Shaping a minibinder against an abalone glutathione S-transferase

A binder at this site must cover aromatic and methionine side chains while accommodating the charged and polar groups around them. The target was a sigma class glutathione S-transferase from Haliotis, and the starting design was a 79-residue minibinder.

Target sequence: MPTYKLRYFNARGFGEVSRLLFALAGQEYEDVRFTQETWPAEKPNTPLGQMPVLDVDGQSFGQSSAISRFLARRFNFYGQGDIQALQVDQVLGIIQDIINSMIKAFYEKDEERKAQFMKENKEEKLPLYFGMLEKLLERNGSTCFFVGNSITLADVSVFDIYDKVKSMVDLDKFPLVKKSIDNVASNPKVKTWIEKRPQTEN

Starting binder sequence: SRARRRRARARSLLRFYLWFKGIDTVEYDDDTDTFTLSNDDETKTLSSKSFRNSLSLFFPLFFEQVSDDDVDDILSLFS

This is the structural model for those sequences.
């Protein structure tokens, strides 16, 4: 049986989707967590000088989205066939657009433009992207699932991005997305993980 | 000046953090060494250590090297 170790900060951050996939699969792994004080010594031991890192049978891989897609494929959380995999990737693309809009505001050096981007993100882009997610759920028969009739990486990833942006999104305006998020949260394996995981701010 | 630039950067980083977290106000109590973070819905009080940890773990999410100096500069806005 493969052995797994996930190395990341003591935070949900870009490590939590992978941790949720491990929980959903019932797959044992080593959840290794670093602080800002312990990370510099670990950095040379990573393939890309970055975290997260997944070690599979002693071989190390970086890039959070590559890791989560690998786990989703291996644990059968990537849909049935190429069209459902495309639907999973479509949801991930919308989530990447959300992340990119936050990154754009974060790196903006001009204070007036930064304030404008922050306002646009909250008032226009987040409602637009969550509206797209809502529409995808409507098109999938208004089930709890973004793809097919069972949980996939799409559902886990939307659950995770909402946790990051929840202060800026009125989820009552997106009732199908809310139902999907609640369904992920109520999954017994996810619920057990959330109750037992280290409690962190991010 | 260099000092002015450092304070401006610290304020910009703090503004983004507060916006991302949905925090409207931050107040420091030097008697208890605590920060009170609040919005319309809730209020939360953190030790300076906890607030420092939150800042230190937040900024790496964007893959930018936000140094301990940046975190120190943000905390110094309240002294």
């Amino acid at each position: 049986m493969p052995t797994y170790k996930l190395r990341y900060f003591n935070a949900r951050g870009f490590g939590e989707v992978s941790r949720l996939l491990f929980a959903l699969a019932g797959q044992e792994y080593e959840d290794v967590r670093f602080t800002q004080e312990t990370w510099p010594a670990e950095k040379p031991n990573t393939p890309l000088g970055q975290m997260p890192v997944l070690d599979v049978d002693g071989q190390s891989f970086g890039q959070s989205s590559a890791i989560s897609r690998f786990l989703a494929r291996r644990f059968n959380f990537y849909g049935q066939g190429d069209i459902q995999a495309l639907q999973v990737d479509q949801v991930l693309g919308i989530i990447q657009d959300i992340i990119n809009s936050m990154i754009k505001a974060f790196y903006e050096k001009d204070e007036e433009r930064k304030a404008q981007f922050m306002k646009e993100n909250k008032e226009e882009k987040l409602p637009l992207y969550f509206g797209m997610l809502e529409k995808l759920l409507e098109r999938n028969g208004s089930t709890c699932f973004f793809v097919g009739n069972s949980i996939t990486l799409a559902d886990v990833s939307v659950f995770d991005i909402y946790d990051k942006v929840k202060s800026m999104v009125d989820l009552d305006k997106f009732p199908l997305v809310k139902k999907s998020i609640d369904n992920v949260a109520s999954n017994p394996k996810v619920k057990t993980w959330i109750e037992k995981r280290p409690q962190t701010e991010n | 000046s260099r000092a002015r630039r450092r304070r401006a950067r610290a304020r910009s980083l703090l503004r983004f953090y507060l916006w991302f977290k949905g925090i409207d106000t931050v107040e420091y109590d030097d008697d208890t060494d605590t920060f009170t973070l609040s919005n319309d819905d809730e209020t939360k009080t953190l030790s300076s250590k906890s607030f420092r940890n939150s800042l230190s773990l937040f900024f790496p999410l964007f893959f930018e090297q936000v140094s301990d100096d940046d975190v120190d500069d943000i905390l110094s806005l309240f002294s």

All structures and binding outcomes here are predictions, with no affinity measurements behind them.

In the starting model, the binder's first helix laid Phe16, Trp19 and Phe20 across a target patch including Met102, Phe106 and Met118. Its second helix reached target Phe9 and Phe14, and the following loop met target Tyr107. Each design was made from, and compared with, the best so far, called the baseline.

P60L, in the second helix, was predicted to leave binding about the same. Proline had only grazed target Phe9 and Gln36, whereas leucine rested against Phe9. However, binder Leu57 lost its own contact with that ring, so gains and losses may have cancelled. The substitution was not kept.

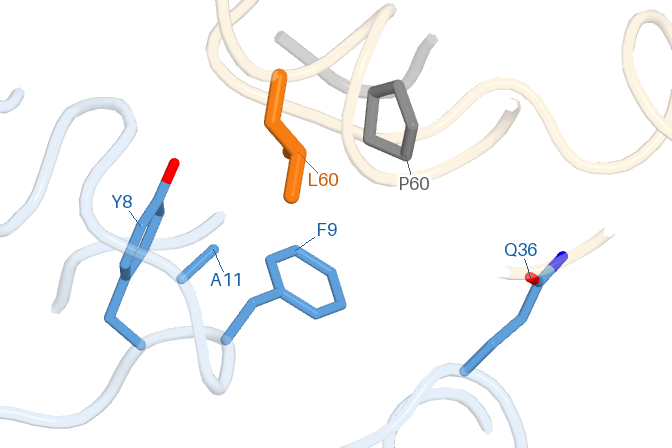
P60L near target Phe9 and Gln36, with the old side chain gray, the new one orange and target residues blue. Only one of the repeated predictions is pictured each time, with dashes for its possible hydrogen bonds; the discussion ignores those that don't recur across predictions.

F16W/W19L/L61H was predicted to weaken binding. Binder Phe16 had covered target Ala105 and Phe106, Trp19 had sat among the target's methionines, and Leu61 had met target Gly13 and Phe14. The variant could not be placed reliably, and no single substitution could be blamed.

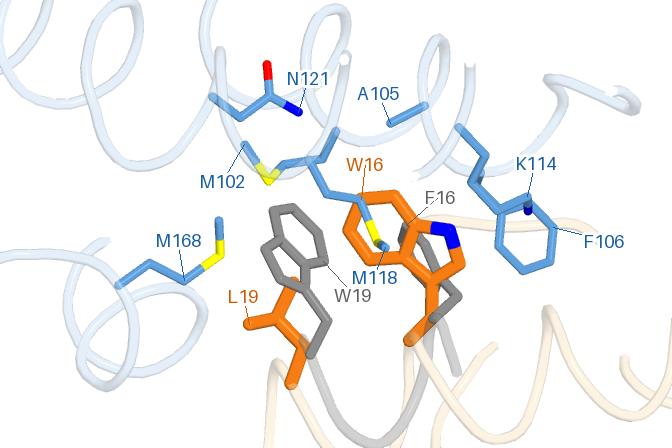
W19L and F16W near target Met102, Phe106, Met118 and Met168.

R15Y/G22Q/S54T was predicted to impair binding. Binder Arg15 had formed a salt bridge with target Glu111, the backbone of loop residue Gly22 had bonded to target Ser167, and Ser54 had been peripheral. Losing the charge pair may have mattered, but the new arrangement was too uncertain to tell.

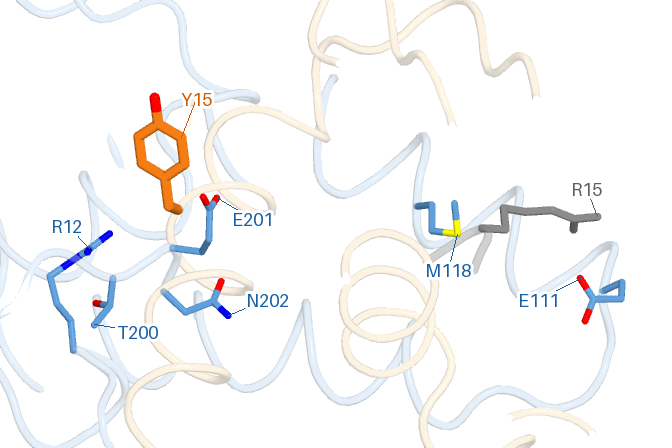
R15Y, laid onto the earlier design's pose, near target Glu111 and Met118.

W19I alone was predicted to destabilize the complex. Tryptophan had contacted target Met102, Met118, Asn121 and Met168 and hydrogen-bonded to the Met118 backbone. No dependable pose emerged, but isoleucine lacks both a broad ring and a side-chain donor, a plausible disadvantage here.

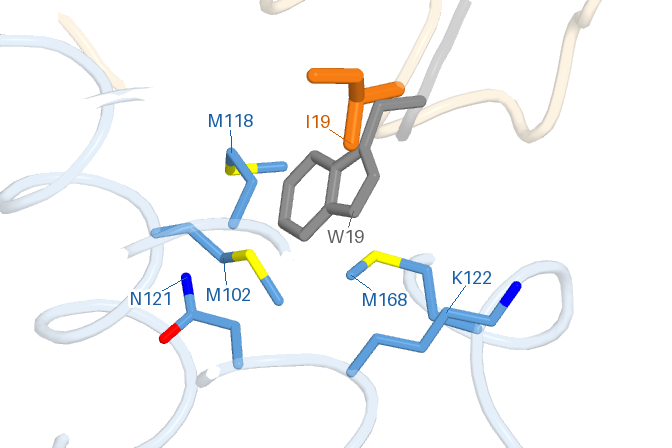
W19I among target Met102, Met118, Asn121 and Met168.

With S12Y, in the first helix, binding was predicted to weaken. Serine had hydrogen-bonded to target Glu111 and Lys114. Tyrosine carries its hydroxyl much farther out and may not have fitted that spacing, although its placement was unresolved.

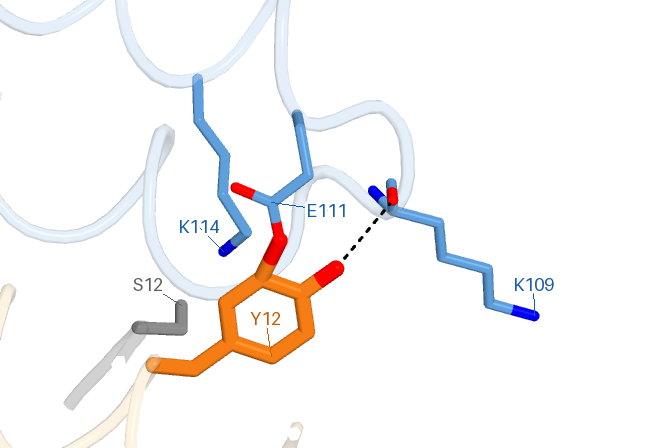
S12Y beside target Lys109, Glu111 and Lys114.

S12N/W19Y/L46N was predicted to impair binding. It altered the binder's hydrogen-bonding serine, its methionine-facing tryptophan and a strand leucine that only brushed target Glu201. Without a trustworthy model of the complex, their effects could not be separated.

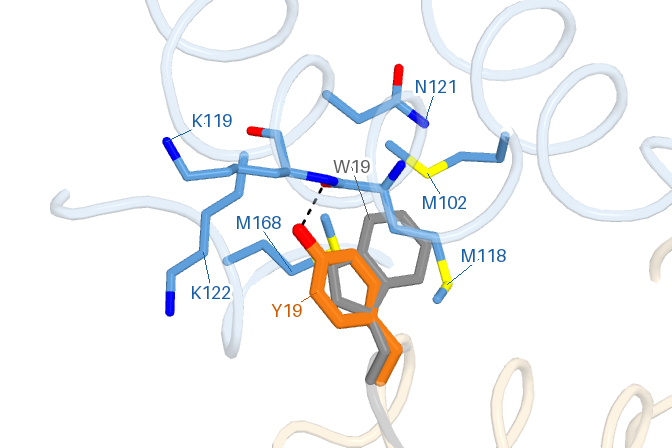
W19Y near target Met102, Met118, Asn121 and Met168.

For F16I/F20R/K21D, the prediction was a destabilized complex. Binder Phe20 had lain against target Met102 and Lys164, and binder Lys21 had bonded to target Asn202. Removing two rings from the first helix and putting arginine near a target lysine could both be costly, though the new contacts remained uncertain.

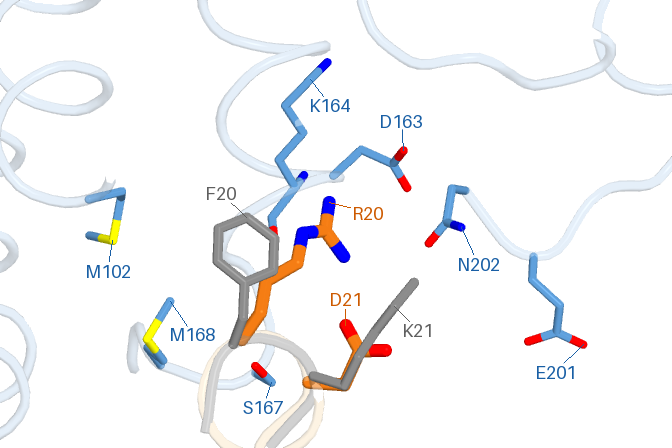
F20R and K21D, laid onto the earlier design's pose, near target Met102, Lys164 and Asn202.

S12A was predicted to weaken binding. The variant had no reliable placement, but alanine cannot make serine's side-chain hydrogen bonds to target Glu111 and Lys114. Since it adds no bulk, the result suggested that the hydroxyl itself was useful.

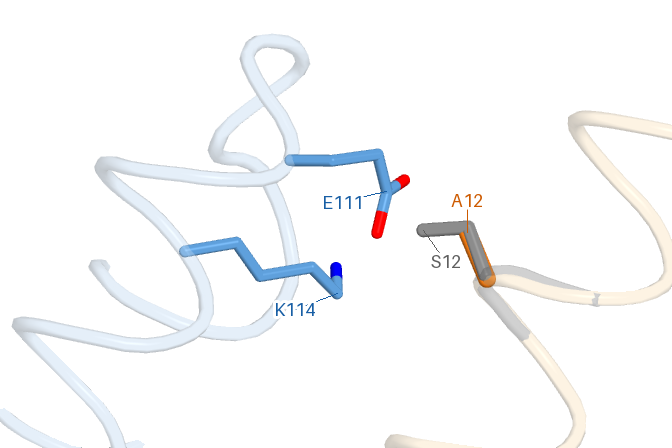
S12A, laid onto the earlier design's pose, beside target Glu111 and Lys114.

S12Q/F58Y/E64L was predicted to impair binding. Glutamine lengthened the binder's short polar side chain at 12, tyrosine replaced a marginal phenylalanine, and leucine replaced a loop glutamate that had met target Tyr107. The model was too uncertain to show which mattered, and the starting design remained the baseline.

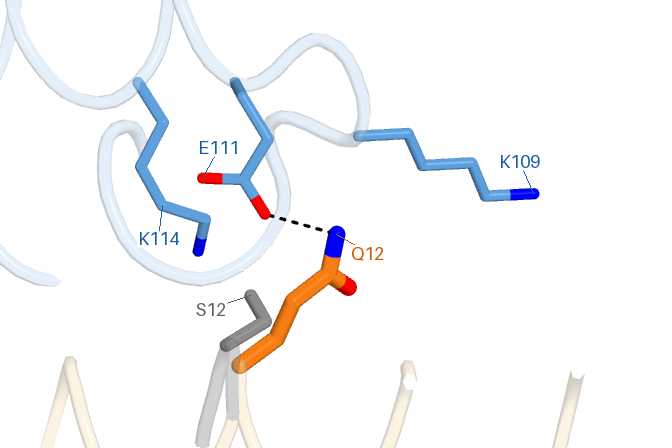
S12Q beside target Lys109, Glu111 and Lys114.

E64D was predicted to strengthen binding greatly. Glutamate had touched target Tyr107 and made a backbone hydrogen bond to it, whereas aspartate lay against target Phe106. Binder Phe16 also gained contacts with target Lys114 and Met118, and binder Leu46 with target Glu201. Shortening the side chain while keeping its charge may have let the whole binder settle better, though the local contacts hardly explain so large a gain. This design became the baseline.

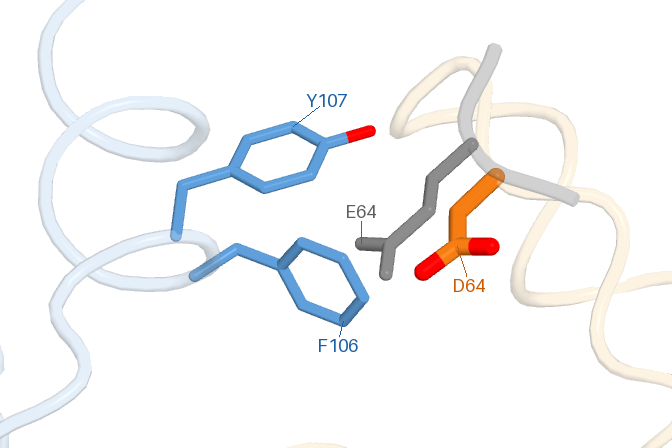
E64D beside target Phe106 and Tyr107.

L46K/P60L/L61V was predicted to improve binding. On the binder's third strand, Lys46 turned a nonpolar contact with target Glu201 into a salt bridge. Leu60 reached beyond target Phe9 to Gln36 and Trp39, while Val61 met target Phe9 and Ala11 instead of Gly13, Phe14 and Lys164. Binder Lys44 lost its bridge to target Glu201, and binder Ser54 gained a hydrogen bond there. Charge pairing and repacking may both have helped, and all three substitutions were carried forward.

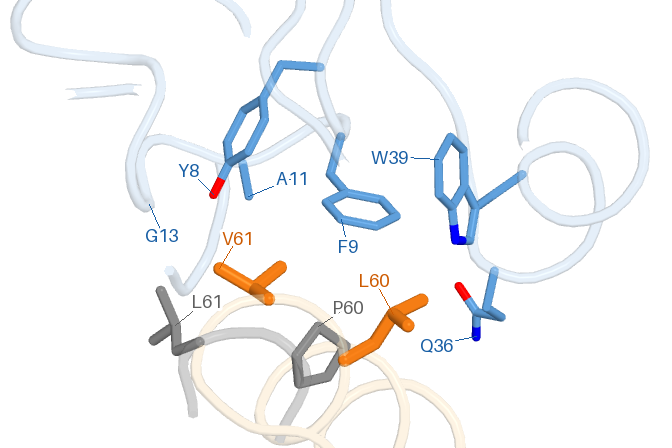
L61V and P60L, with the old binder laid onto the new pose, near target Phe9, Ala11, Gln36 and Trp39.

K46L/V61S/S79D left predicted binding essentially unchanged and was set aside. As binder position 46 lost its salt bridge to target Glu201, binder Lys44 regained one, perhaps compensating. Ser61 traded valine's packing for a backbone hydrogen bond to target Tyr8, and binder position 79 made no lasting contact in either form.

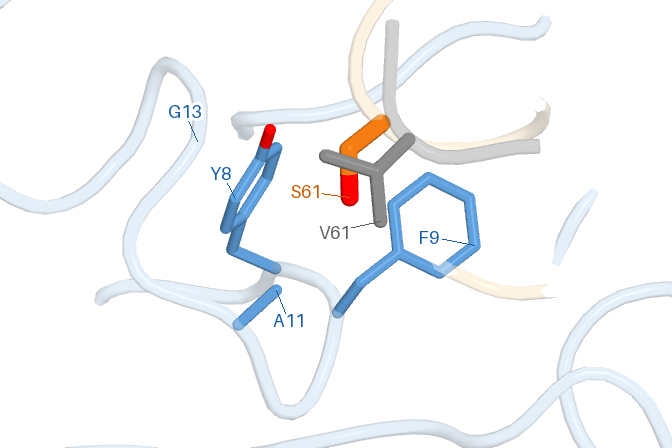
V61S near target Tyr8, Phe9 and Ala11.

W19Y alone was predicted to make little difference to binding. Tyrosine lost contact with target Met102 but still covered Met118 and Met168, and it hydrogen-bonded to Asn121 and the Met118 backbone. Another aromatic ring bearing a donor apparently sufficed on this baseline, which nevertheless kept tryptophan.

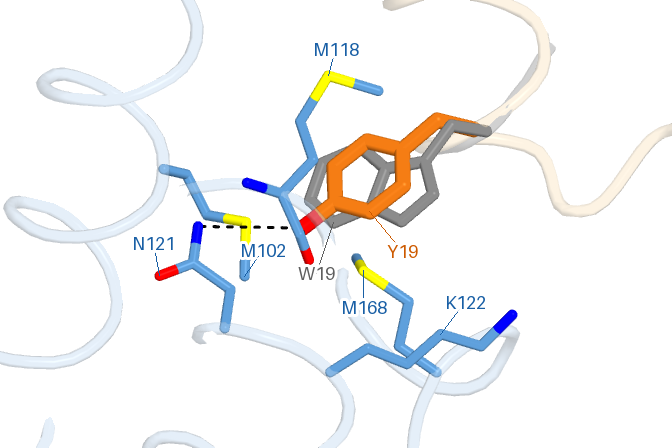
W19Y among target Met102, Met118, Asn121 and Met168.

W19M/F58L/F63V was predicted to destabilize the complex severely. Besides replacing binder Trp19 and the peripheral Phe58, it shortened loop residue Phe63, which had covered target Ile103, Phe106 and Tyr107. No credible pose remained, possibly because two hydrophobic patches lost their aromatic partners at once.

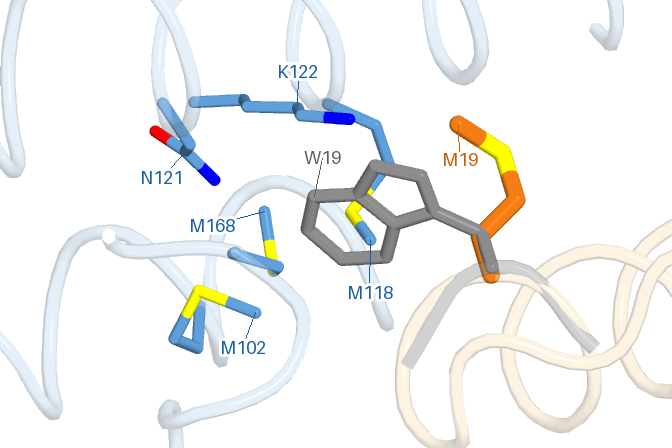
W19M near target Met102, Met118 and Met168.

With L60V, predicted binding stayed about level, and leucine was retained. Valine held on to target Phe9 but no longer reached Gln36 or Trp39, suggesting that those outer contacts contributed little.

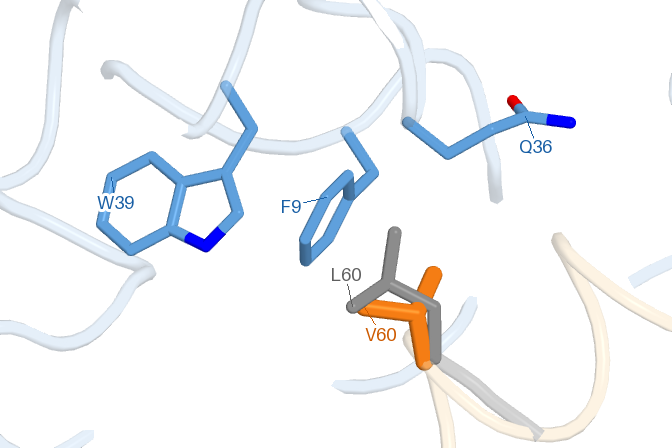
L60V beside target Phe9, Gln36 and Trp39.

R15H/F59I/F62Y was predicted to weaken binding. His15 touched target Met118 but gave up arginine's salt bridge to target Glu111. Ile59 scarcely reached target Phe106, which phenylalanine had covered, while Tyr62 kept its predecessor's partners. Binder Asp64 also lost its hydrogen bonds to target Tyr107. These losses seem likelier causes than the added hydroxyl, although none was isolated.

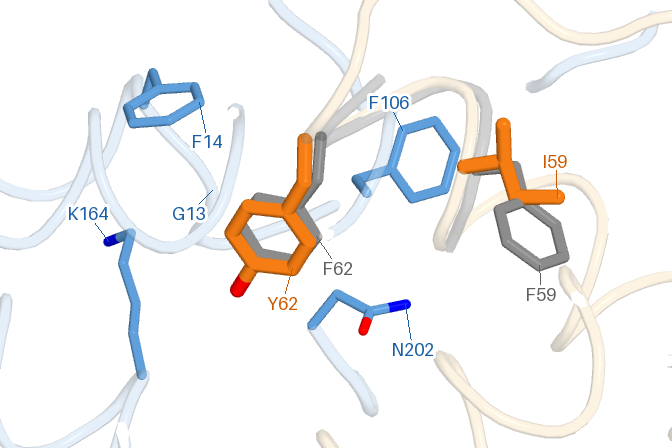
F62Y and F59I near target Gly13, Phe14, Phe106 and Lys164.

S12N/F58L/F63S was predicted to impair binding sharply. Asn12 preserved hydrogen bonds to target Glu111 and Lys114 and added one to the Glu108 backbone, while binder position 58 stayed marginal. Ser63 bonded to target Tyr107 but lost Ile103, and binder Val61 shifted off target Phe9 and Ala11. The added hydrogen bonds may have been poor compensation for a buried ring.

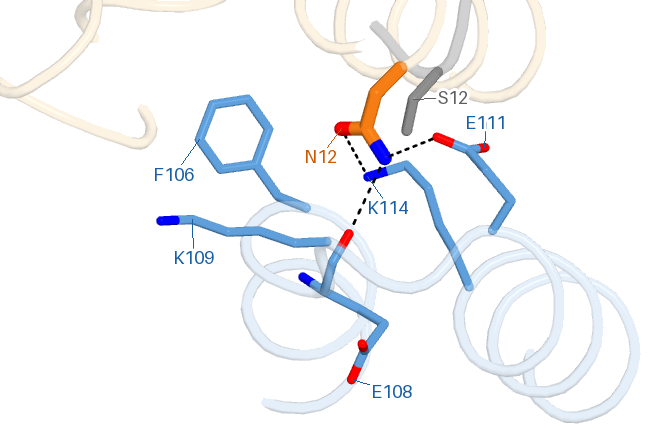
S12N near target Glu108, Glu111 and Lys114.

S12K/F63W/D64W was predicted to weaken binding greatly. Lys12 exchanged serine's hydrogen bonds for one to the backbone of target Lys109. Trp63 reached target Met102 but left Tyr107, and Trp64 rested on target Gln50, losing the bonds that aspartate made to Tyr107 in this baseline. The larger side chains may have disrupted both polar anchors, though their separate effects were unknown.

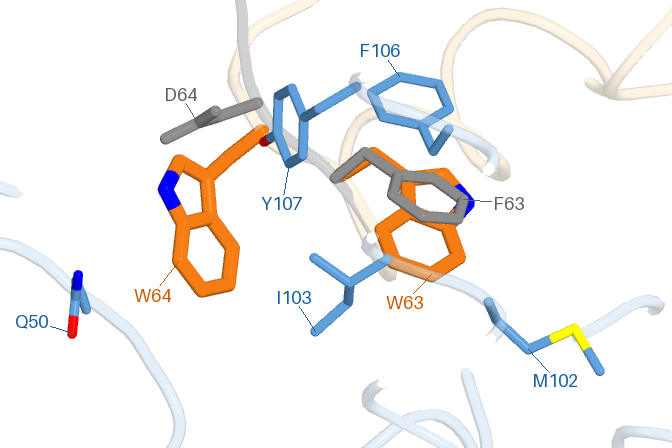
F63W and D64W near target Gln50, Met102, Phe106 and Tyr107.

The best design overall carried L46K/P60L/L61V/E64D and was predicted to bind far more strongly than the start.

Final binder sequence: SRARRRRARARSLLRFYLWFKGIDTVEYDDDTDTFTLSNDDETKTKSSKSFRNSLSLFFLVFFDQVSDDDVDDILSLFS

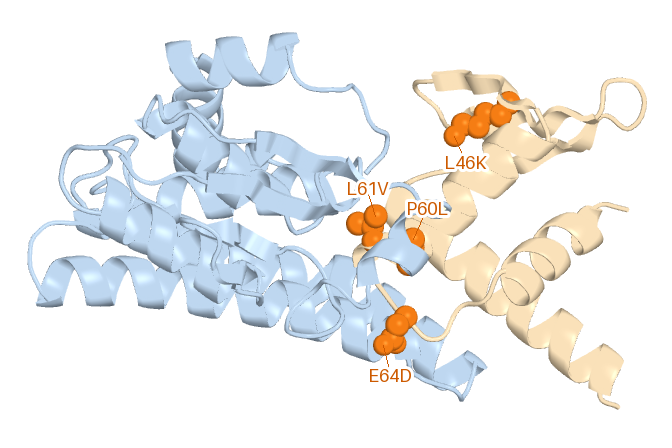
The whole final complex, with the target pale blue, the binder pale orange and side chains that differ from the start as orange spheres.

The predictions favor a binder that covers this target's hydrophobic patches with aromatic rings. Position 19 suits tryptophan or tyrosine against the target's methionines. Phenylalanines at 16, 59 and 63 surround target Phe106, and another at 20 meets target Met102, although these were only changed in combination. The favored polar residues are serine at 12, beside target Glu111 and Lys114, probably arginine at 15, and above all aspartate at 64, the clearest single gain. Positions 46, 60 and 61 appear more tolerant, accepting lysine or leucine, leucine or valine, and valine or serine, respectively, in the combinations tried. The predictions argue against an aliphatic side chain at 19, removing or displacing the hydroxyl at 12, and stripping rings from the interface or crowding the loop at 63 and 64.